# Mutations in an antibody Fv designed against a Bradyrhizobium DUF6894 protein

A phenylalanine on a β-strand marks the site addressed here on the target, a DUF6894 domain-containing protein from Bradyrhizobium. The site also takes in other hydrophobic strand residues, a helical stretch bearing acidic side chains, and neighbouring loops.

Target sequence: MATRYYFDIRNGEELYADRQGIELRDEETAAHEAMQSLLSMANDNPPLDKHNSLAFEVRTDQGPLFQVSLNRGITRR

Starting Fv: VH: EVQLVESGGGLVQPGGSLRLSCAASGFRIFFAGMNWVRQAPGKGLEWVSWITGFNGEPYYADSVKGRFTISRDNAKNSLSLQMNSLRDEDTAVYYCAKDPYSEIYRAMDVWGQGTTVTVSS VL: DIQMTQSPSSVSASVGDRVTITCRASQGISNPLAWYQQKPGKAPKFLIYAASRLASGVPSRFSGSGSGTDFTLTISSLQPEDFATYYCLQSYSNLLTFGGGTKVEIK

Modelled complex:
């Protein structure tokens, strides 16, 4: 049974809400799609400082489910 | 494999309407920017319209604004272009193209083979 | 709208030649500029993004450079399969614009 998942984009303290969402088969599929899209978005939006994090806050109509995140940084020695 | 297949082209009279479709496979169009690009016979490429991933915000070239409507059906994984008030200068091959979010900047990495629209009286 | 002026409109060259194609933007666009190759009857093929980065599977004889308003595509040693028309694309704004194209022909 398909469920509608919403993929809100977290960039620091800013949250860009997904108002449309997409019907997906299950939570495992939602996590996979979120990770694939997150990797694609990270390549298009390189960090402005040495540390940057991008995340999807994944929810359904029943509320928040999980977060998928990617952290990028440069550590100098 | 990522593929895009356009359909719906044909012969239409000036002032007429036509709806193009683009079937996507190998990815979910919900997450991608999607474009229509056209090429008139013997001419260069002309960007027509795109729709953003996620919330689906549309943008149009001035030459088609108000006459063309881009849309997507996330359930069917398809992109559409509704073309109204067609003119002779709209005659072209119409390509569907995917924006590669895996890159730093937007670009059209995967293209369909095109569908031909001929506007003639 | 950002206009892209591409030059030359055509060039005749021999296998092994170095070919340089330019695009000029009507205003500064940093580096969201792509290059495409198109052969007759075929869809365009993605070559370069971000002005200078090669797309996957593109031979190293292709290179891109530039930023701001002036951009170039260089083919260091033409091969028979490189005879085609080349287009630049700016994606700095939400209203995308192609250059007019450059046809590379066999001399």
């Amino acid at each position: 049974m398909a469920t509608r998942y919403y993929f809100d984009i977290r960039n620091g303290e800013e949250l860009y809400a997904d108002r449309q969402g997409i019907e997906l088969r299950d939570e495992e599929t939602a996590a996979h799609e979120a990770m694939q899209s997150l990797l694609s978005m990270a390549n298009d939006n390189p960090p402005l400082d040495k540390h940057n994090s991008l995340a999807f806050e994944v929810r359904t109509d029943q509320g928040p489910l999980f977060q998928v995140s990617l952290n990028r940084g440069i550590t100098r020695r | 494999e990522v593929q895009l297949v356009e359909s719906g082209g044909g012969l239409v009279q000036p002032g007429g309407s036509l709806r193009l479709s683009c079937a996507a496979s190998g990815f979910r169009i919900f997450f991608a920017g999607m474009n229509w690009v056209r090429q008139a016979p013997g001419k260069g490429l002309e960007w027509v319209s795109w729709i953003t991933g996620f919330n689906g915000e549309p943008y149009y070239a001035d030459s088609v604004k108000g006459r063309f409507t881009i849309s997507r059906d996330n359930a069917k994984n398809s992109l559409s272009l509704q073309m109204n008030s067609l003119r002779d200068e709209d005659t072209a091959v119409y390509y569907c193209a995917k924006d590669p979010y895996s890159e730093i900047y937007r670009a059209m990495d995967v293209w369909g083979q095109g569908t031909t629209v001929t506007v003639s009286s | 709208d950002i206009q892209m002026t591409q030059s030359p409109s055509s060039v005749s060259a021999s296998v092994g030649d170095r070919v340089t194609i330019t695009c000029r933007a009507s205003q500064g666009i940093s580096n969201p500029l792509a290059w495409y190759q198109q052969k007759p009857g075929k869809a365009p093929k993605f070559l370069i993004y971000a002005a200078s980065r090669l797309a996957s599977g593109v031979p190293s004889r292709f290179s891109g450079s530039g930023s701001g308003t002036d951009f170039t595509l260089t083919i260091s040693s033409l091969q028979p399969e490189d005879f085609a028309t080349y287009y630049c694309l700016q994606s700095y704004s939400n209203l995308l614009t192609f250059g007019g194209g450059t046809k590379v022909e066999i001399k």

All structures, and all verdicts on whether a mutation strengthens, weakens or preserves binding, are computed rather than measured. Binder residues are labelled VH or VL and numbered sequentially along each chain. Each trial is compared with the parent sequence, the best design up to that point.

1. Could VH E57D and VH P100M together cost the binder some of its grip? In CDR-H2, VH E57 forms a salt bridge with target R19, while VH P100 in CDR-H3 only grazes target S40 and D44. No, the predicted grip tightens greatly, and both mutations enter the parent sequence. The aspartate keeps the salt bridge, and the methionine rests against target D44. The VH Y101 backbone gains hydrogen bonds to target D44 and N45, and VH S102 also bonds to that asparagine, although VH R72 loses its bond to target Q20. Replacing a rigid proline may let CDR-H3 settle onto the target, but neither mutation is tested alone.

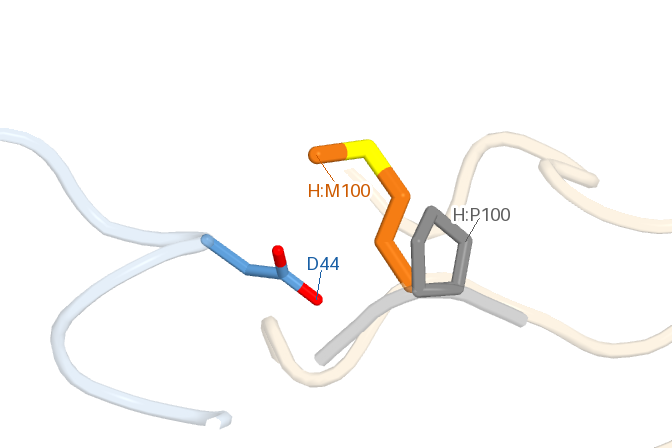
VH P100M near target D44, with the old binder laid onto the new pose, the old side chain gray, the new one orange and the target residue blue. The close-ups each come from a single predicted structure, whose polar contacts are dashed; the description keeps to bonds found in a majority of the models.

2. Would VH R28G with VH F30N make the binder better? Both lie in CDR-H1, where the arginine forms a salt bridge with target E33 and the phenylalanine covers target Q20, G21 and I22. Probably not; it looks far worse in the prediction, and the parent sequence stays. The variant cannot be placed reliably on the target, so its contacts are unknown. Losing the charge pair, the ring or both could be responsible.

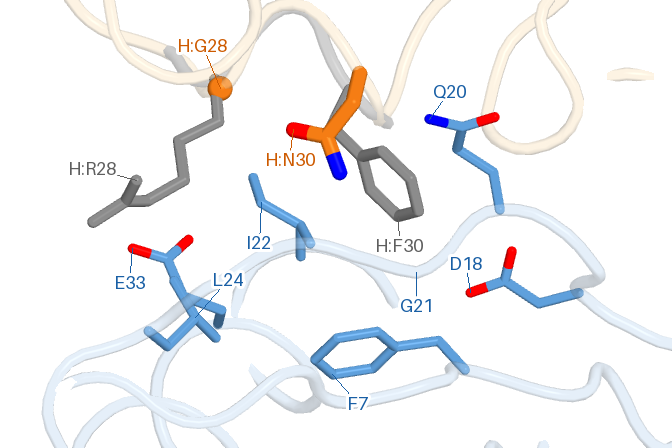
VH R28G and F30N laid onto the parent's pose, near target Q20, G21, I22 and E33.

3. What is the impact of VH F30L on binding strength? This time only the ring lying over target Q20, G21 and I22 is replaced. Predicted binding strength decreases sharply, and the mutation is dropped. No dependable bound arrangement emerges. Since leucine is also hydrophobic, the broad, flat face of phenylalanine may be what suits the exposed backbone around a glycine.

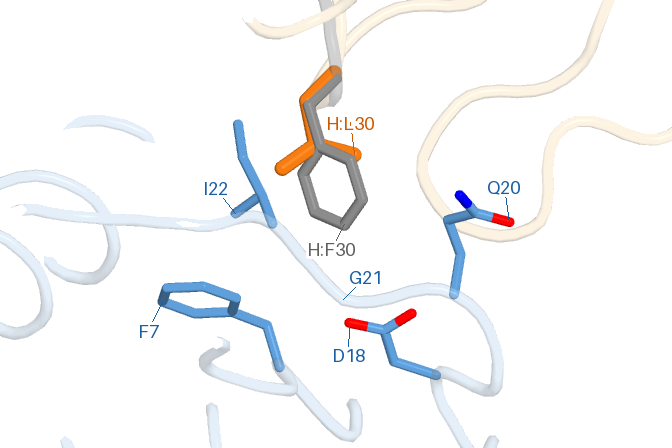
VH F30L laid onto the parent's pose, near target Q20, G21 and I22.

4. Is the effect of VH F31W on affinity positive, negative, or null? This CDR-H1 phenylalanine sits against target F7 on a strand and target E33 and S37 in the helical stretch. Strongly negative, by prediction, so phenylalanine stays. The variant's position on the target is uncertain, but the larger indole plausibly overfills the space between strand and helix.

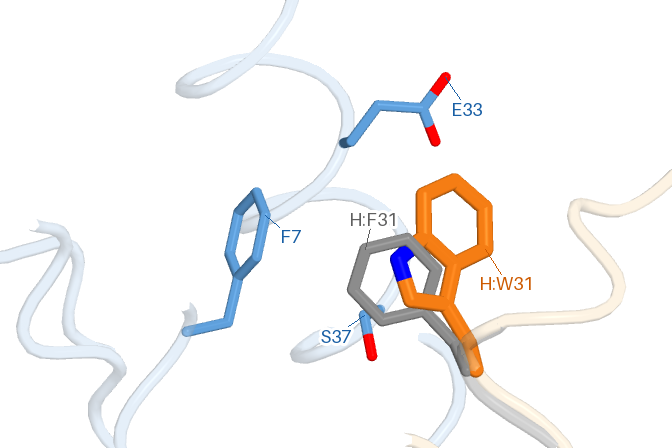
VH F31W laid onto the parent's pose, near target F7, E33 and S37.

5. Should I expect VH Y101Q with VH S102Q to leave binding intact, or change it? In CDR-H3, the tyrosine lies against target S40, M41 and D44 and bonds through its backbone to target D44 and N45, while the serine bonds to target N45. Expect a change, much for the worse; the pair is set aside. VH Q101 hydrogen-bonds to target S37 and keeps the backbone bond to D44, but VH Q102 merely brushes target M41 and N45. The new polar contact apparently cannot repay the lost packing and bonds.

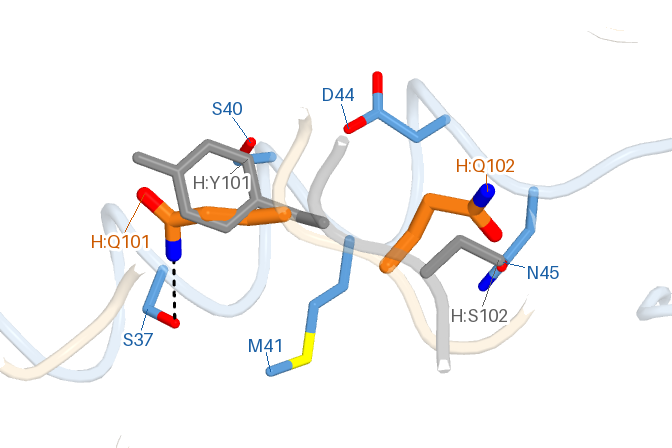
VH Y101Q and S102Q with target S37, S40, M41, D44 and N45.

6. Is the VH G53A variant predicted to be the better binder here? This CDR-H2 glycine makes no lasting contact with the target. Yes, it is predicted better, and the mutation joins the parent sequence. Alanine makes no lasting contact either, and VH N55 loses a hydrogen bond to the target Q20 backbone, so the contacts do not explain the gain. One possibility is that alanine steadies the loop by restricting its backbone.

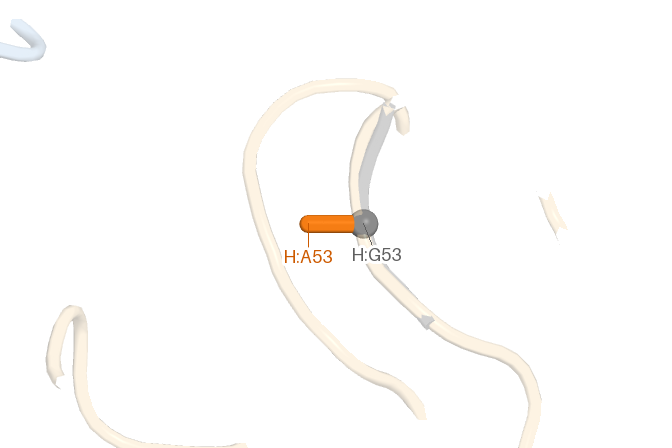
VH G53A, with no target residue close enough to be drawn.

7. Could VH F30T weaken the binder's hold on the target? The CDR-H1 ring still covers target Q20, G21 and I22 in the updated parent sequence. Yes, the predicted hold loosens greatly, and the mutation is not kept. The modelled complex is too uncertain to read contacts from. Threonine, short and partly polar, probably cannot span the surface that the ring covers.

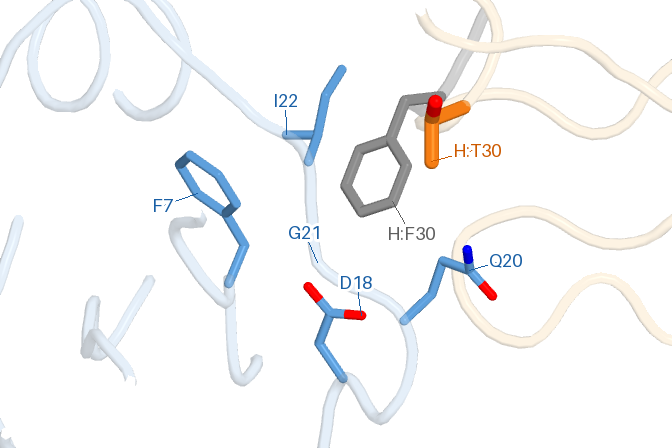
VH F30T laid onto the parent's pose, near target Q20, G21 and I22.

8. Would VH F54L with VL Y49R improve the binder? VH F54 in CDR-H2 nestles against target F7, I9 and F56, while the framework residue VL Y49 hardly reaches target D44. Probably not; predicted binding looks far worse, and the parent sequence stands. The leucine retains only target I9, and the arginine bonds to the target D44 backbone. Among other shifts, VH F31 reaches target F56 and VH Y101 stops packing against target D44. Poorer coverage of the hydrophobic strands is a likely cause, though the mutations are not separated.

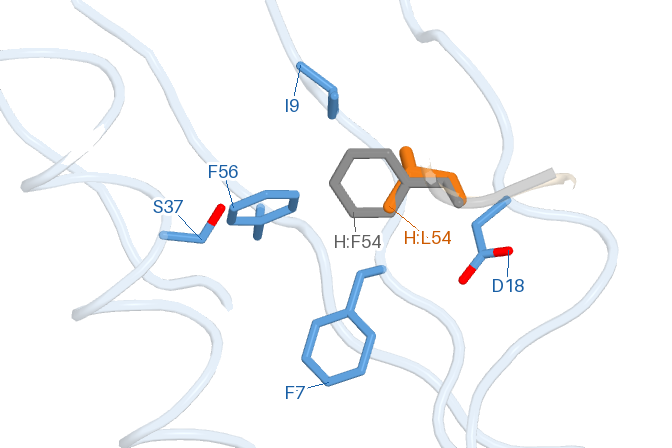
VH F54L with target F7, I9 and F56.

9. How do VH R28N and VH F30R together affect binding strength? They replace the CDR-H1 partners of target E33 and of target Q20, G21 and I22, respectively. Computed binding strength falls steeply, and neither is retained. No trustworthy complex is obtained. An arginine further along the loop seems unable to make up for the original salt bridge and ring.

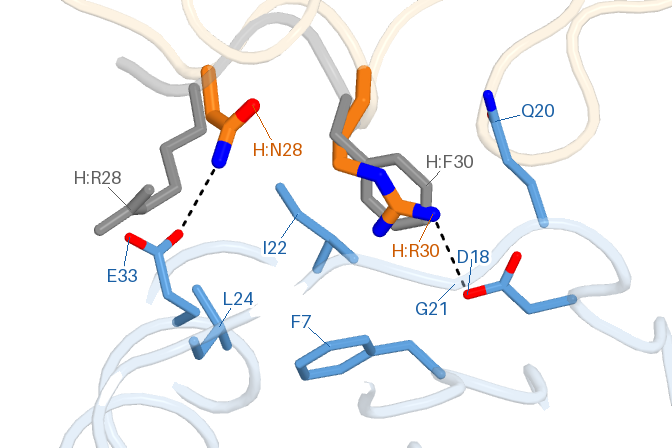
VH R28N and F30R with target Q20, G21, I22 and E33.

10. Is the effect of VH R28S with VH F30L on affinity positive, negative, or null? Again the arginine pairs with target E33, and the ring lies over target Q20, G21 and I22. The predicted effect is strongly negative, and the pair is discarded. The binding geometry is unresolved. VH F30L is very costly alone in trial 3, so this result says little about the serine.

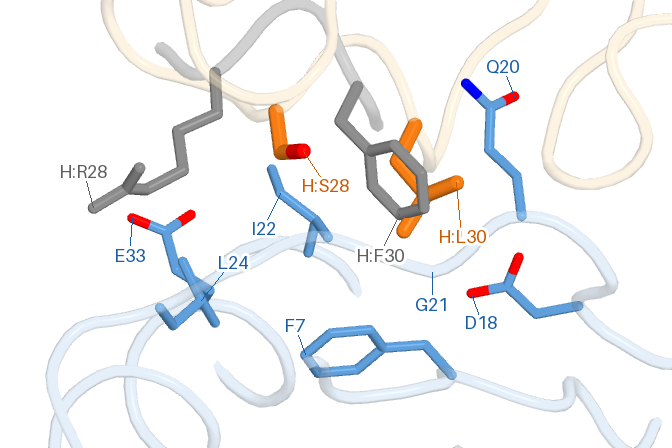
VH R28S and F30L with target Q20, G21, I22 and E33.

11. Should I expect VH Y101N to preserve binding, or alter it? This CDR-H3 tyrosine leans on target S40, M41 and D44. Expect it to alter binding for the worse, so tyrosine remains. Asparagine keeps the backbone bonds to target D44 and N45, still touches target S40 and M41, and adds a hydrogen bond to that serine, while VH F54 gains contact with target M41. Packing against target D44 is lost at this position, which suggests that the ring's reach outweighs an extra polar bond.

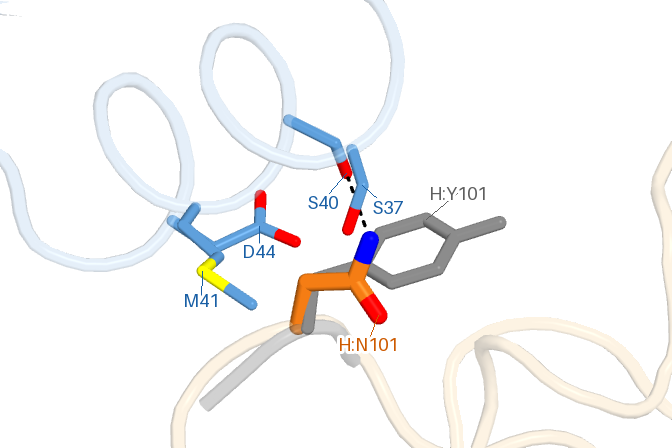
VH Y101N with target S37, S40, M41 and D44.

12. Is the variant with VH M100G and VH Y101I predicted to be the better binder? Both original CDR-H3 residues press against target D44, and the tyrosine also meets target S40, M41 and N45. No, it is predicted far worse and is not carried forward. Glycine only skims target S40, and isoleucine touches target D44 without the former backbone bonds. VH F30 also loses target Q20, and VH F31 loses target S37. A flexible glycine beside a β-branched residue may unseat the loop, but their shares are unknown.

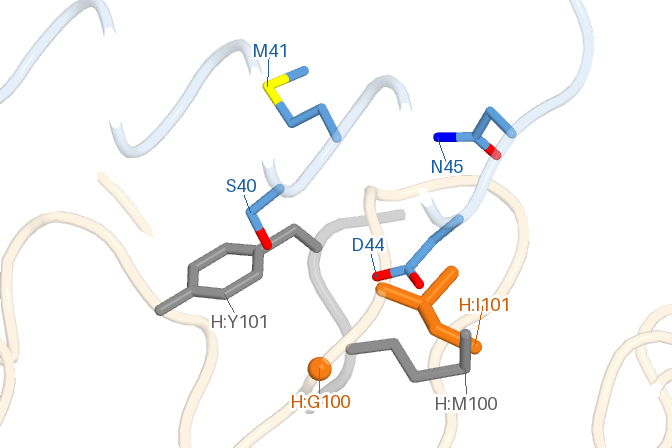
VH M100G and Y101I with target S40, M41, D44 and N45.

13. Could VH R28S with VH Y105A cost the binder some grip? The arginine pairs with target E33, while the CDR-H3 tyrosine has only glancing contact with target D44 and N45. Yes, the modelled grip loosens greatly, and the parent sequence is kept. Serine scarcely reaches target I22 and E33, and alanine has no stable contact, although VH F31 gains target F56. The missing salt bridge is a natural suspect, but VH Y105 might also support its own loop.

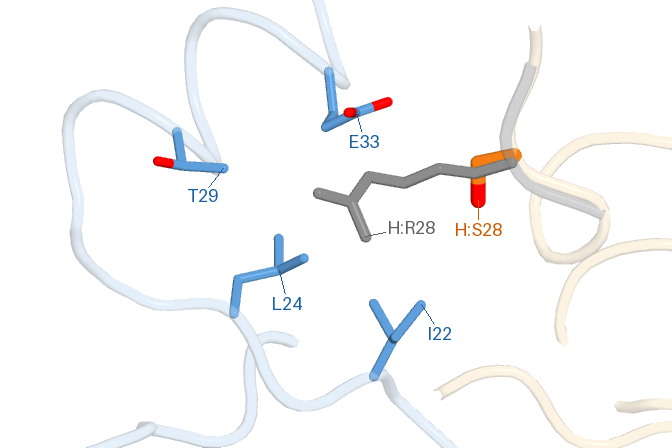
VH R28S with target I22, L24, T29 and E33.

14. Would VH F31W with VH N55P make a better binder? The phenylalanine meets target F7, E33 and S37, and the CDR-H2 asparagine hydrogen-bonds to the backbone of target A17 and R19. Probably not; the prediction is far worse, and both are dropped. There is no reliable placement to inspect. Proline cannot donate hydrogen bonds, but trial 4 suggests that the tryptophan alone could account for a large loss.

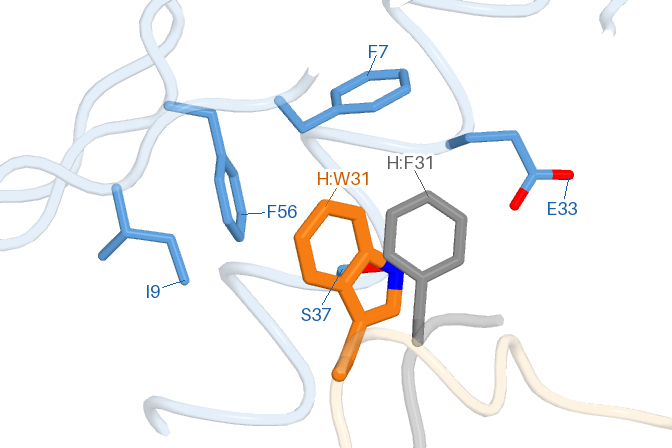
VH F31W with target F7, I9, E33, S37 and F56.

15. What do VH N55H and VH D109R do to binding strength? The asparagine bonds to the backbone of target A17 and R19, and the CDR-H3 aspartate sits near the like charge of target D44. Predicted strength decreases greatly, so neither is adopted. The arginine forms a salt bridge with target D44. Histidine keeps the bond to target A17 and still lies against R19, but loses the bond to its backbone. That loss, or a disturbance of CDR-H3 by the arginine, may outweigh the improved charge pairing.

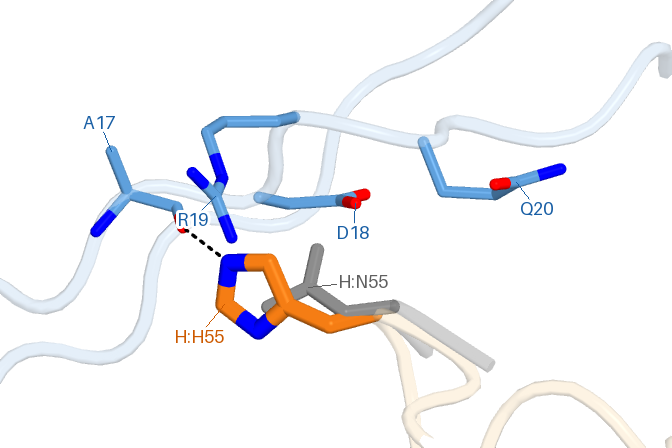
VH N55H with target A17, D18, R19 and Q20.

16. Is VH F30V positive, negative, or null for affinity? It puts a small hydrophobic side chain where the CDR-H1 ring meets target Q20, G21 and I22. Strongly negative in the computation, so phenylalanine is retained. The variant finds no convincing position on the target. Like leucine and threonine, valine lacks the flat surface that this patch appears to favor.

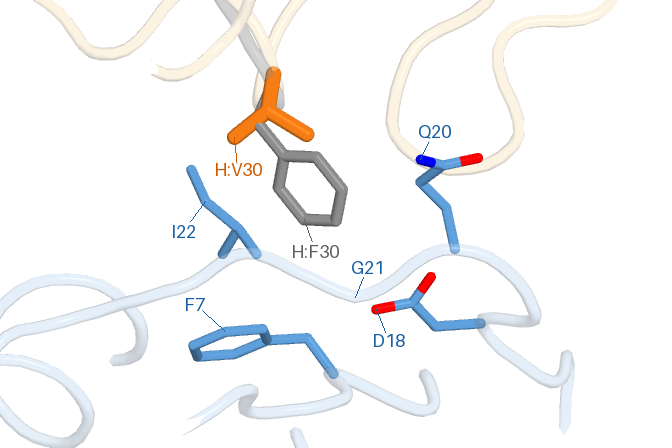
VH F30V laid onto the parent's pose, near target Q20, G21 and I22.

17. Should I expect VL R53L to leave binding intact, or change it? This CDR-L2 arginine rests against target P46. Expect binding to stay about the same; the parent sequence is unchanged. Leucine makes only faint contact with that proline, suggesting that this contact contributes little.

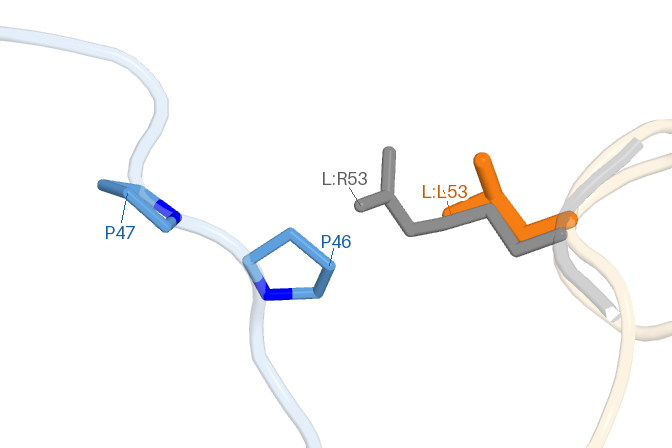
VL R53L with target P46 and P47.

The best design overall comes from trial 6. It carries VH G53A, E57D and P100M and is predicted to bind far better than the starting Fv, with a confidently modelled interface.

Final Fv: VH: EVQLVESGGGLVQPGGSLRLSCAASGFRIFFAGMNWVRQAPGKGLEWVSWITAFNGDPYYADSVKGRFTISRDNAKNSLSLQMNSLRDEDTAVYYCAKDMYSEIYRAMDVWGQGTTVTVSS VL: DIQMTQSPSSVSASVGDRVTITCRASQGISNPLAWYQQKPGKAPKFLIYAASRLASGVPSRFSGSGSGTDFTLTISSLQPEDFATYYCLQSYSNLLTFGGGTKVEIK

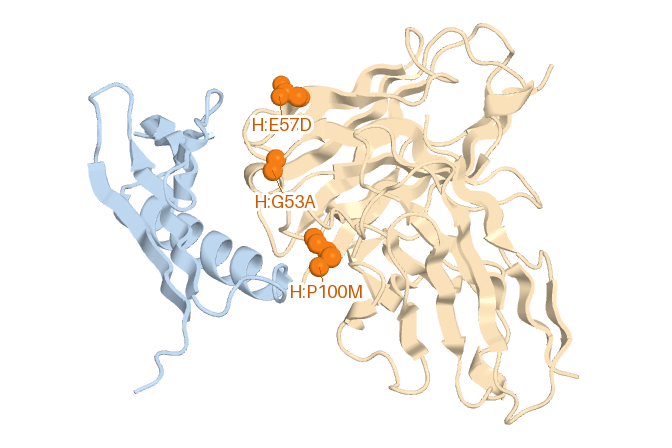
The whole final complex, with the target pale blue, the binder pale orange and the side chains that differ from the start as orange spheres.

Against this target, the predictions favor phenylalanines at VH 30, over target Q20 to I22, at VH 31, between target F7 and the helix, and probably at VH 54, on target F7, I9 and F56. In CDR-H3 they favor VH M100, Y101 and S102, which combine packing along target S40, M41 and D44 with hydrogen bonds to target D44 and N45. Polar support comes from VH R28 opposite target E33, VH D57 opposite target R19, and VH N55 on the target loop backbone, though none of these three is varied alone. Alanine is preferred to glycine at VH 53, and VL 53 tolerates leucine. The predictions argue against non-aromatic residues at VH 30, tryptophan at VH 31, and trading aromatic packing at VH 101 for a new hydrogen bond.